A tyrosine stood out at the binding site of the target, a BACON domain-containing protein. It shared a strand with a glycine and an isoleucine, forming a largely nonpolar patch near the target's N-terminal loop. The binder was a nanobody of 117 residues. Every structure and outcome here was computed, so better or worse refers to predicted interface quality and has no experiment behind it.

Target sequence: MASGVYAKVDVASASTWETLVPVAGSGKTKVCTVNVCNRTSGNITVRLALASTTTVADADHIEYGVTLPANGVLERTGIVVDETNGVQIWSSAVGISAVAYGIDGNA

Starting nanobody: QVQLQESGGGLVEAGGSLRLSCLGSGLISNFRFIGWFRQAPGKEREFVASIYMRNDVTNYADSVKGRFTISRDNAKNTVYLQMSSLKPEDTAVYYCAGVTKKFEPVWGQGTQVTVSS

Modelled complex:
């Protein structure tokens, strides 16, 4: 992992949850910022959740159904990843890029 | 290399207030965010508060919401943590830390805050 970068991806599949930042090790935390970019000319809907796996319950959502217009950006700060909560991402279509970065709380 | 230096720690009575300062050796605008963390004896370091440099969005741990305020002053190149209604449970070493625009994590050396009952 590059210094301070936890993930740098293009979302692989439409309408499918993917893990962006996995849960941290036992007793560890990461304070993360997630930046999501729509690289396409069309609207794409994005969701973000805090959950241990890609099995996401309604209560896990931190962004639900946010529409990004062409070249639109979503930035979410202050996300705490711990041993039971990782960052899960979902988009309605491919063409979304996401970067997660931050600082280990236990460094 | 860019450094962060904390100051303003000390001994304070319960119910009191204290302001911590975090001074950057380089411009704090070169950070994506700066935040405060704390570590009490025998405990894991925990997140306290953060401020995002582009738009001043702030985030707080539940344990400090309503009592602590993070802010910045670009002219003084300083991030502040205003602590009020202090409790003995707030006793800890407080660290200033952030992530630069180059995605590099930077930690200060810490300042002791002791809240007496």

Residues were numbered sequentially along each chain, not by an antibody scheme, and all edits were made to the nanobody. At the start, its CDR1 and CDR3 loops covered the target's Tyr101, Gly102 and Ile103, while CDR2 reached the target's Glu75 and Thr77. Framework residues lay against the target's Val31, Ile103 and Gly105. Each candidate was built on the best design so far and compared with it.

The first candidate had aspartate in place of Asn59 and ranked about the same. This CDR2 residue hydrogen-bonded to the target's Thr77 and lay against Gly78, and aspartate kept both contacts while adding some packing on Thr77. The two side chains are nearly identical in shape and both can accept a hydrogen bond, which probably made the charge tolerable. The starting design was retained.

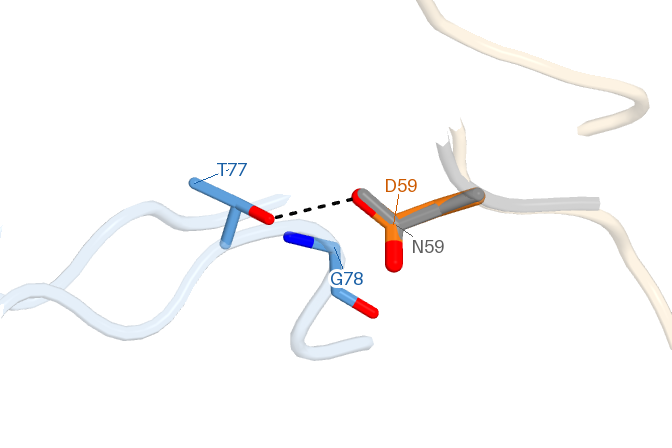
Aspartate in place of Asn59 beside the target's Thr77 and Gly78, with the old side chain gray, the new one orange and target residues blue. Here and below, any dashes link polar atoms that lie close in one sampled model; the text counts only contacts that most of the models share.

With isoleucine in place of Phe33, computed binding went down sharply. The CDR1 phenylalanine had spanned the target's Tyr101, Gly102 and Ile103, and without it no reliable complex was predicted. Glycine leaves a flat stretch of backbone exposed, which a ring can presumably cover better than a shorter, branched side chain.

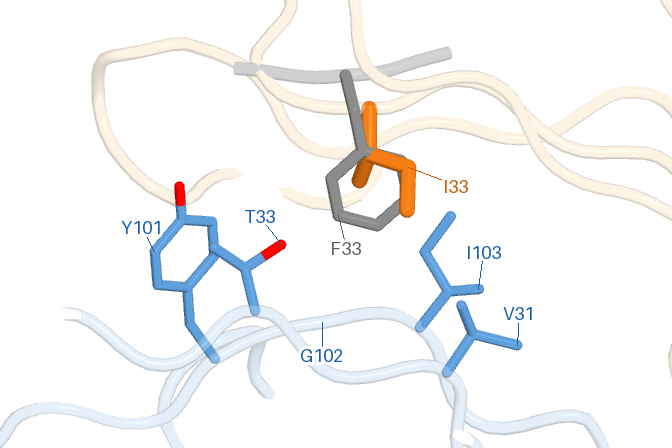
Isoleucine in place of Phe33, with the target's Val31, Thr33, Tyr101, Gly102 and Ile103.

Arginine in place of Asn55, together with aspartate in place of Val99, gave a large predicted loss. Asn55 in CDR2 had only grazed the target's Glu75, whereas Val99 in CDR3 had rested on Tyr101 and Gly102. The candidate's placement on the target was uncertain. Burying a carboxylate on a nonpolar patch is costly, so the aspartate was a plausible cause, though the edits were not separated.

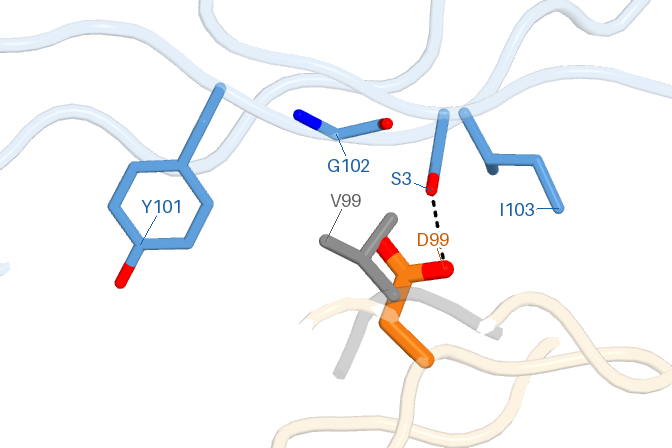
Aspartate in place of Val99, with the target's Ser3, Tyr101, Gly102 and Ile103.

A candidate with histidine in place of Arg54 and tyrosine in place of Pro105 ranked far worse. Arg54 in CDR2 had formed a salt bridge with the target's Glu75, and Pro105 in CDR3 had sat against the target's Ser3 and Ile103. No convincing binding arrangement emerged. Histidine is shorter than arginine and mostly neutral, and tyrosine may have been too bulky for the proline's space, so either could have contributed.

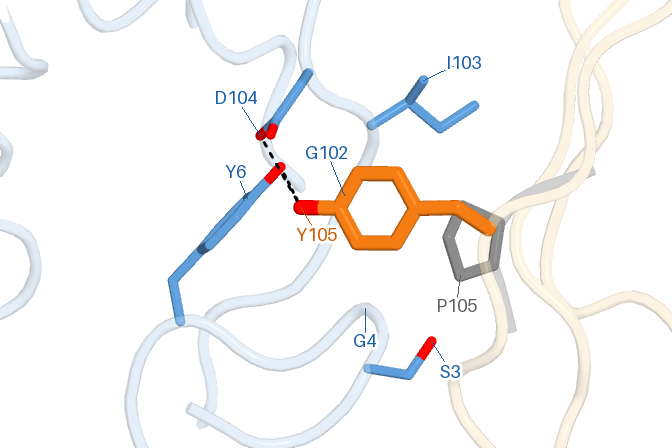
Tyrosine in place of Pro105, with the target's Ser3, Gly4, Tyr6, Ile103 and Asp104.

Next came lysine in place of Arg32 and isoleucine in place of Val99, and computed binding went up. Lysine in CDR1 lay against the target's Tyr101 as arginine had, and isoleucine covered Tyr101 and Gly102 as valine had. These unchanged partners did not explain the gain. Isoleucine's extra carbon may have filled the space more snugly, but neither edit was tested alone. Both were carried forward in the new best design so far.

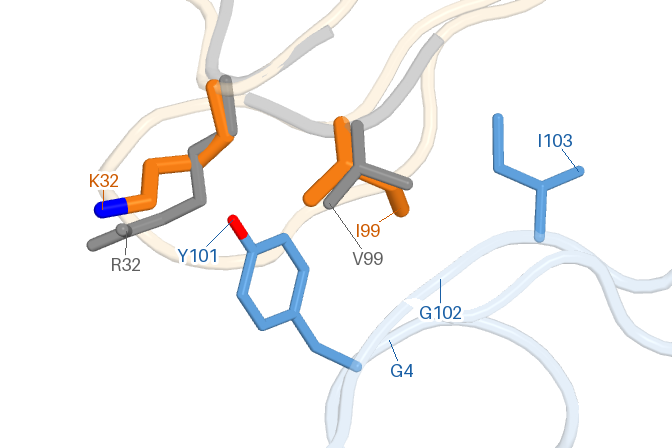
Isoleucine in place of Val99 and lysine in place of Arg32, with the target's Gly4, Tyr101, Gly102 and Ile103.

Histidine in place of Lys32, paired with serine in place of Arg54, was inferior by the score. Histidine still met the target's Tyr101, but serine lost the salt bridge to Glu75 and found no lasting contact of its own. The pair removed two long, positively charged side chains, and the cost could not be assigned to either one.

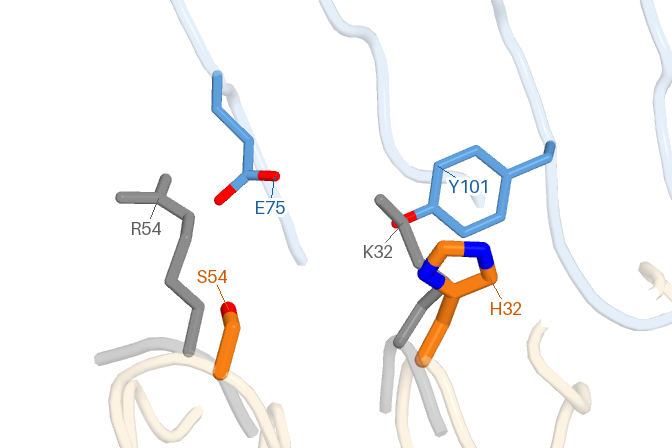
Histidine in place of Lys32 and serine in place of Arg54, with the target's Glu75 and Tyr101.

The candidate carrying leucine in place of Val57 and tyrosine in place of Phe103 ranked worse. In CDR2, leucine pressed against the target's Thr77, which valine had only brushed. In CDR3, tyrosine kept the phenylalanine's contacts with the target's Val5 and Tyr101. The contacts offered no clear reason for the loss, although the added hydroxyl or the larger leucine may have fitted awkwardly.

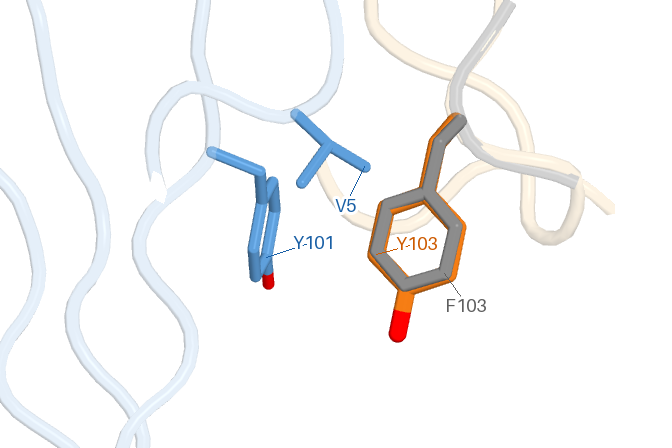
Tyrosine in place of Phe103, with the target's Val5 and Tyr101.

Serine in place of Arg54, now with proline in place of Val57, brought a predicted loss. The salt bridge to the target's Glu75 disappeared again, and proline stayed at the fringe of Thr77, as valine had. Nothing new made up for the missing charge pair, and proline may also have constrained the CDR2 backbone.

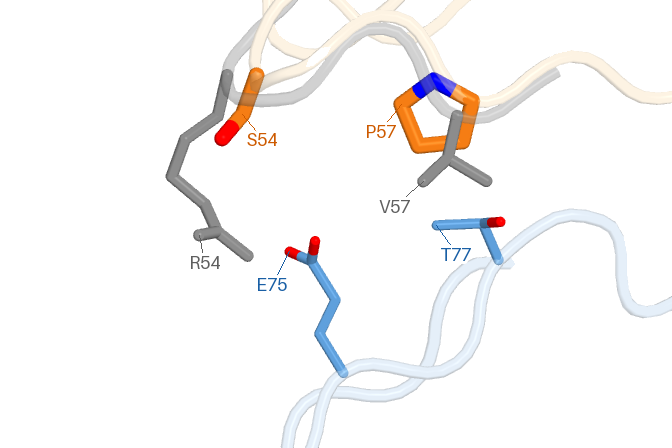
Proline in place of Val57 and serine in place of Arg54, with the target's Glu75 and Thr77.

When serine in place of Arg54 was combined with leucine in place of Phe103, computed binding went down steeply. Serine had no stable partner on the target. Leucine still reached the target's Val5 and Tyr101, but offered less surface and no aromatic face. The two edits may thus have loosened separate parts of the interface at once.

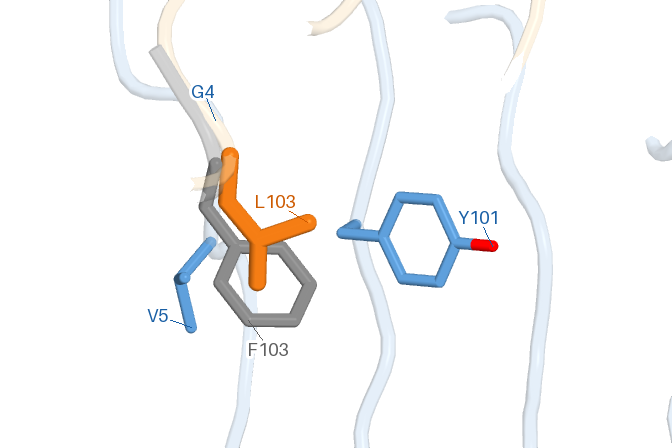
Leucine in place of Phe103, with the target's Gly4, Val5 and Tyr101.

Isoleucine in place of Phe33 was tried again, this time alongside the inherited Lys32 and Ile99, and ranked far worse. Once more, removing the ring from the target's Tyr101, Gly102 and Ile103 left no dependable model of the complex. The same result in two backgrounds suggested that hydrophobicity alone was not enough here.

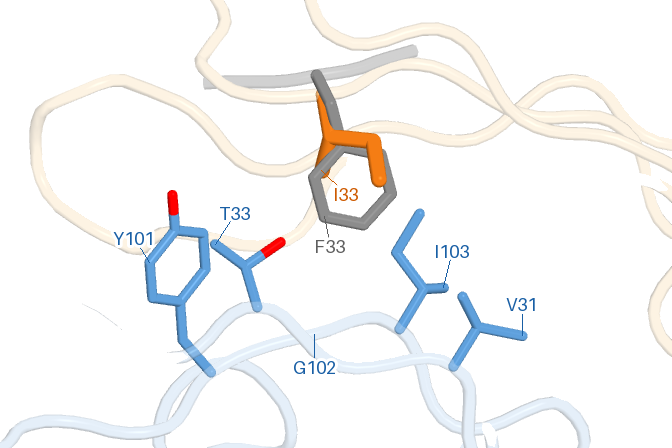
Isoleucine in place of Phe33, with the target's Val31, Thr33, Tyr101, Gly102 and Ile103.

On its own, leucine in place of Phe103 was inferior by the score. It touched the same target residues, Val5 and Tyr101, so the ring's size or flatness probably accounted for the difference. The loss was smaller than when serine at position 54 accompanied it, implying that the Arg54 salt bridge had been useful in that setting.

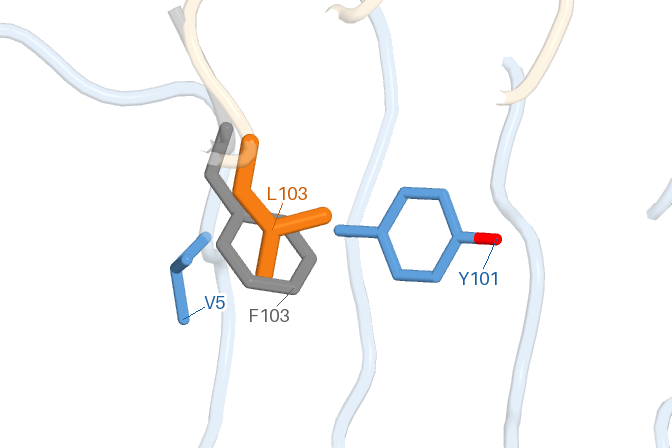
Leucine in place of Phe103, with the target's Val5 and Tyr101.

A pairing of leucine in place of Ala97 and asparagine in place of Pro105 produced a large predicted loss. In the best design so far, these CDR3 residues made modest contacts, Ala97 skimming the target's Ile103 and Pro105 resting on Ser3. The candidate could not be placed with confidence. Leucine may have crowded the base of the loop, or asparagine may have altered its shape.

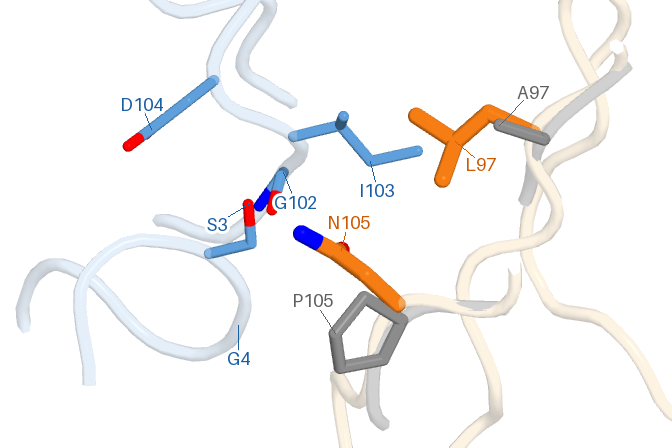
Asparagine in place of Pro105 and leucine in place of Ala97, overlaid on the earlier design's pose, with the target's Ser3, Gly4, Ile103 and Asp104.

Isoleucine in place of Phe33 plus phenylalanine in place of Tyr52 was far inferior by the score. In the best design so far, Tyr52 in CDR2 hydrogen-bonded to the target's Glu75 and Tyr101 and lay against Glu75 and Thr77. Phenylalanine lacks the hydroxyl for such bonds. However, the edit at position 33 had already been enough to make the complex unreliable, as it was here, so little was learned about position 52.

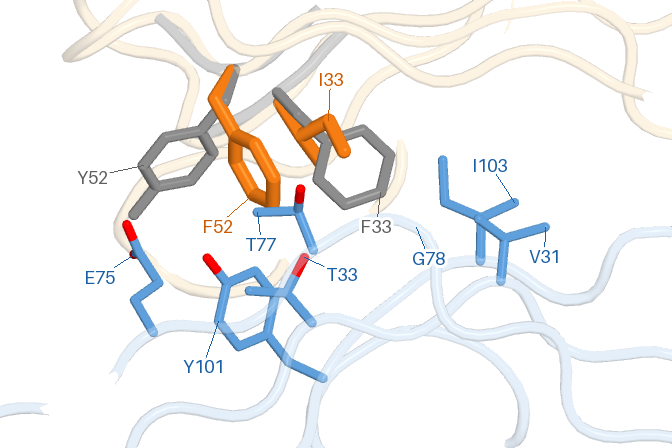
Phenylalanine in place of Tyr52 and isoleucine in place of Phe33, overlaid on the earlier design's pose, with the target's Thr33, Glu75, Thr77, Tyr101 and Ile103.

Computed binding went down heavily with isoleucine in place of Gly98. This CDR3 glycine had made only glancing contact with the target's Ile103, yet replacing it left no trustworthy arrangement of the two proteins. There may have been no room for a branched side chain, or the loop may have needed glycine's backbone freedom.

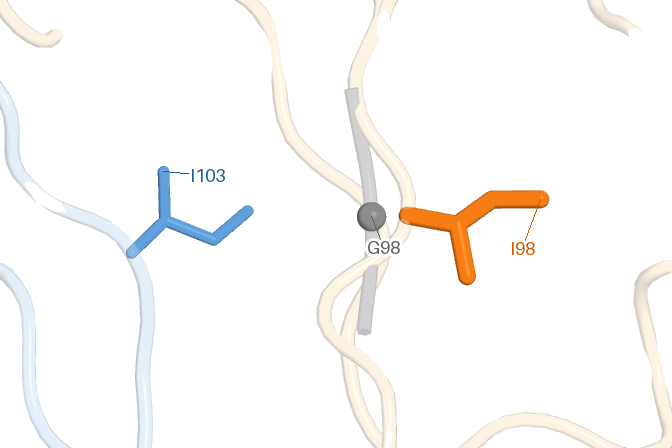
Isoleucine in place of Gly98, overlaid on the earlier design's pose, with the target's Ile103.

Asparagine in place of Lys32, with aspartate in place of Asn59, ranked worse. Asparagine remained against the target's Tyr101, and aspartate kept the hydrogen bond to Thr77 while packing on Thr77 and Gly78. Because aspartate alone had been neutral in the starting design, suspicion fell on position 32, where a long, cationic side chain might suit the tyrosine ring better.

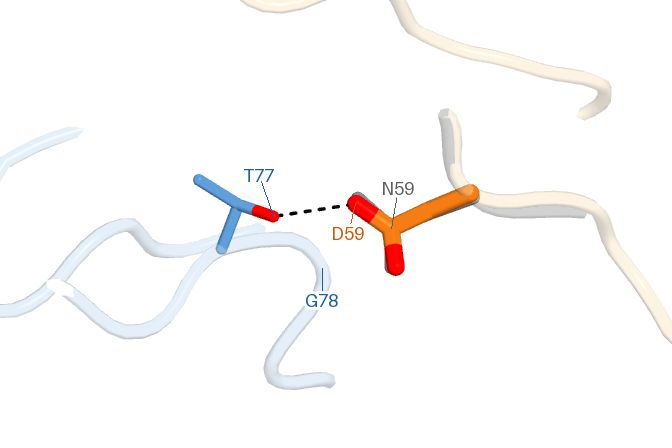
Aspartate in place of Asn59, with the target's Thr77 and Gly78.

Glutamine in place of Asn59 caused a large predicted loss. It still touched the target's Gly78, but the hydrogen bond to Thr77 was gone. Glutamine carries the same amide one carbon farther out, so the position appeared to demand a precise reach.

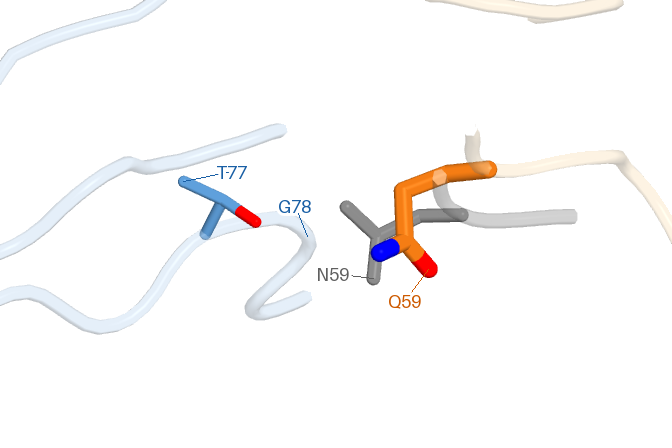
Glutamine in place of Asn59, with the target's Thr77 and Gly78.

The candidate with glycine in place of Asn59 ranked far worse. No side chain remained to bond with the target's Thr77 or cover Gly78, and the binding position became uncertain. Together, the variants at this position pointed to a need for a polar group at the length shared by asparagine and aspartate.

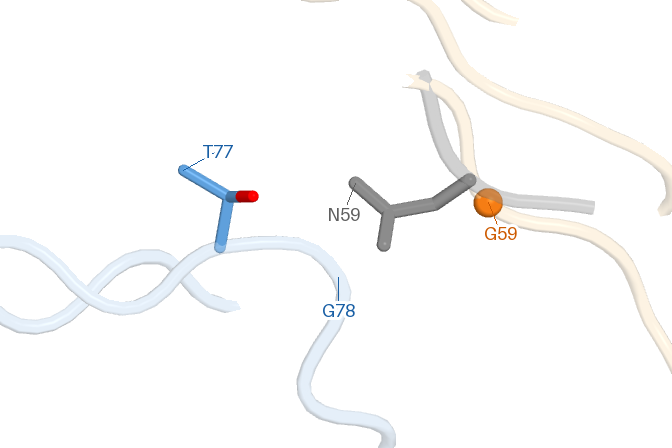
Glycine in place of Asn59, with the target's Thr77 and Gly78.

Serine in place of Arg54, joined by glutamine in place of Pro105, was superior by the score. Serine again gave up the salt bridge to the target's Glu75. Where proline had merely rested on Ser3, glutamine made a backbone-to-backbone hydrogen bond with the target's Ala2 and bonded to the backbones of Ser3 and Asp104 and to the Asp104 side chain. It also packed against the target's Ala2, Gly4, Ile103 and Asp104.

Elsewhere, the nanobody's Phe33 reached the target's Val31, Ala97 settled onto Ile103, and Phe103 regained a backbone hydrogen bond to Gly4 seen in the starting design. Unlike proline, glutamine has a backbone NH and a flexible amide, and the new network plausibly outweighed the lost salt bridge, though neither edit was tested alone. This became the best design so far, with both edits kept.

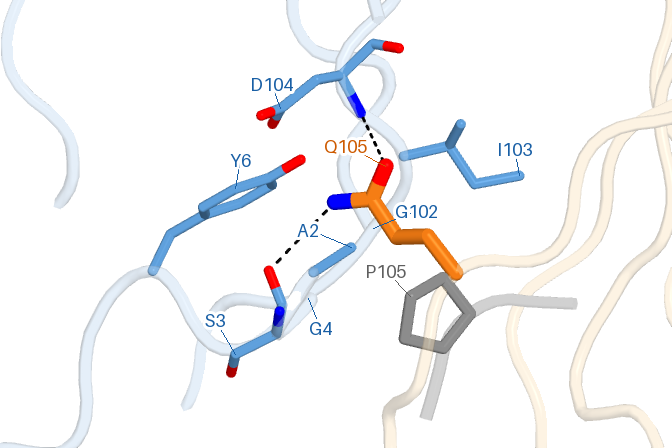
Glutamine in place of Pro105, with the target's Ala2, Ser3, Gly4, Tyr6, Ile103 and Asp104.

Histidine in place of Tyr52 gave a predicted gain. By this stage the tyrosine was hydrogen-bonding to the target's Thr33 and lying against Thr33 and Thr77, and histidine did the same. The contacts therefore left the gain unexplained, although a smaller polar ring may have fitted more comfortably beside the two threonines. The edit was kept.

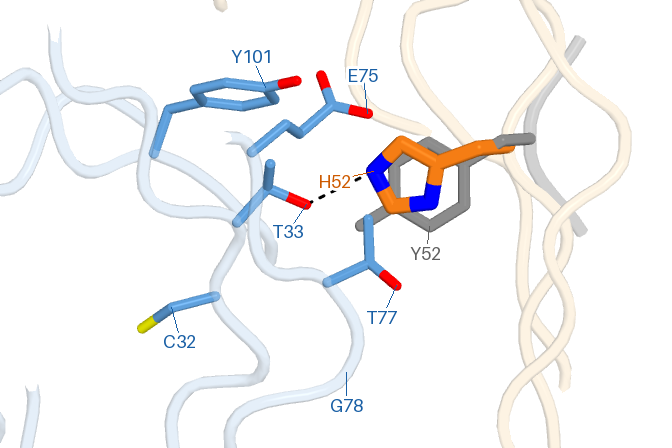
Histidine in place of Tyr52, with the target's Thr33, Glu75, Thr77 and Tyr101.

That candidate was the best overall, ranking far better than the start, with a confidently predicted interface. It carried Lys32, His52, Ser54, Ile99 and Gln105.

Final nanobody: QVQLQESGGGLVEAGGSLRLSCLGSGLISNFKFIGWFRQAPGKEREFVASIHMSNDVTNYADSVKGRFTISRDNAKNTVYLQMSSLKPEDTAVYYCAGITKKFEQVWGQGTQVTVSS

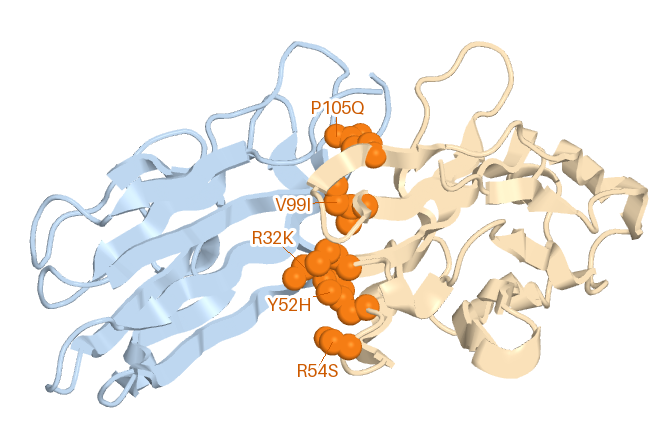
The whole final complex, with the target pale blue, the nanobody pale orange and the side chains that differ from the start as orange spheres.

The predictions favored close nonpolar cover of the target's Tyr101, Gly102 and Ile103. On the nanobody, that meant phenylalanine at 33 and 103, with isoleucine at 99 and lysine at 32 adopted as a pair. The unedited framework residues Phe37, Arg45, Phe47 and Trp107 extended the cover across the target's Val31, Ile103 and Gly105. Around this core, the predictions favored well-placed hydrogen bonds: asparagine or aspartate at 59 for the target's Thr77, histidine at 52 for its Thr33, and, in the best design, glutamine at 105 linking its N-terminal loop and Asp104. The salt bridge to the target's Glu75 seemed useful earlier, but was given up successfully only alongside that glutamine.

The predictions argued against aliphatic replacements for the nanobody's Phe33 and Phe103, a bulky residue at 98, and lengthening or removing the side chain at 59. Aspartate at 99, leucine at 97, tyrosine at 103, histidine or asparagine at 32, and tyrosine or asparagine at 105 appeared only in losing pairs, so the case against each of them was less certain.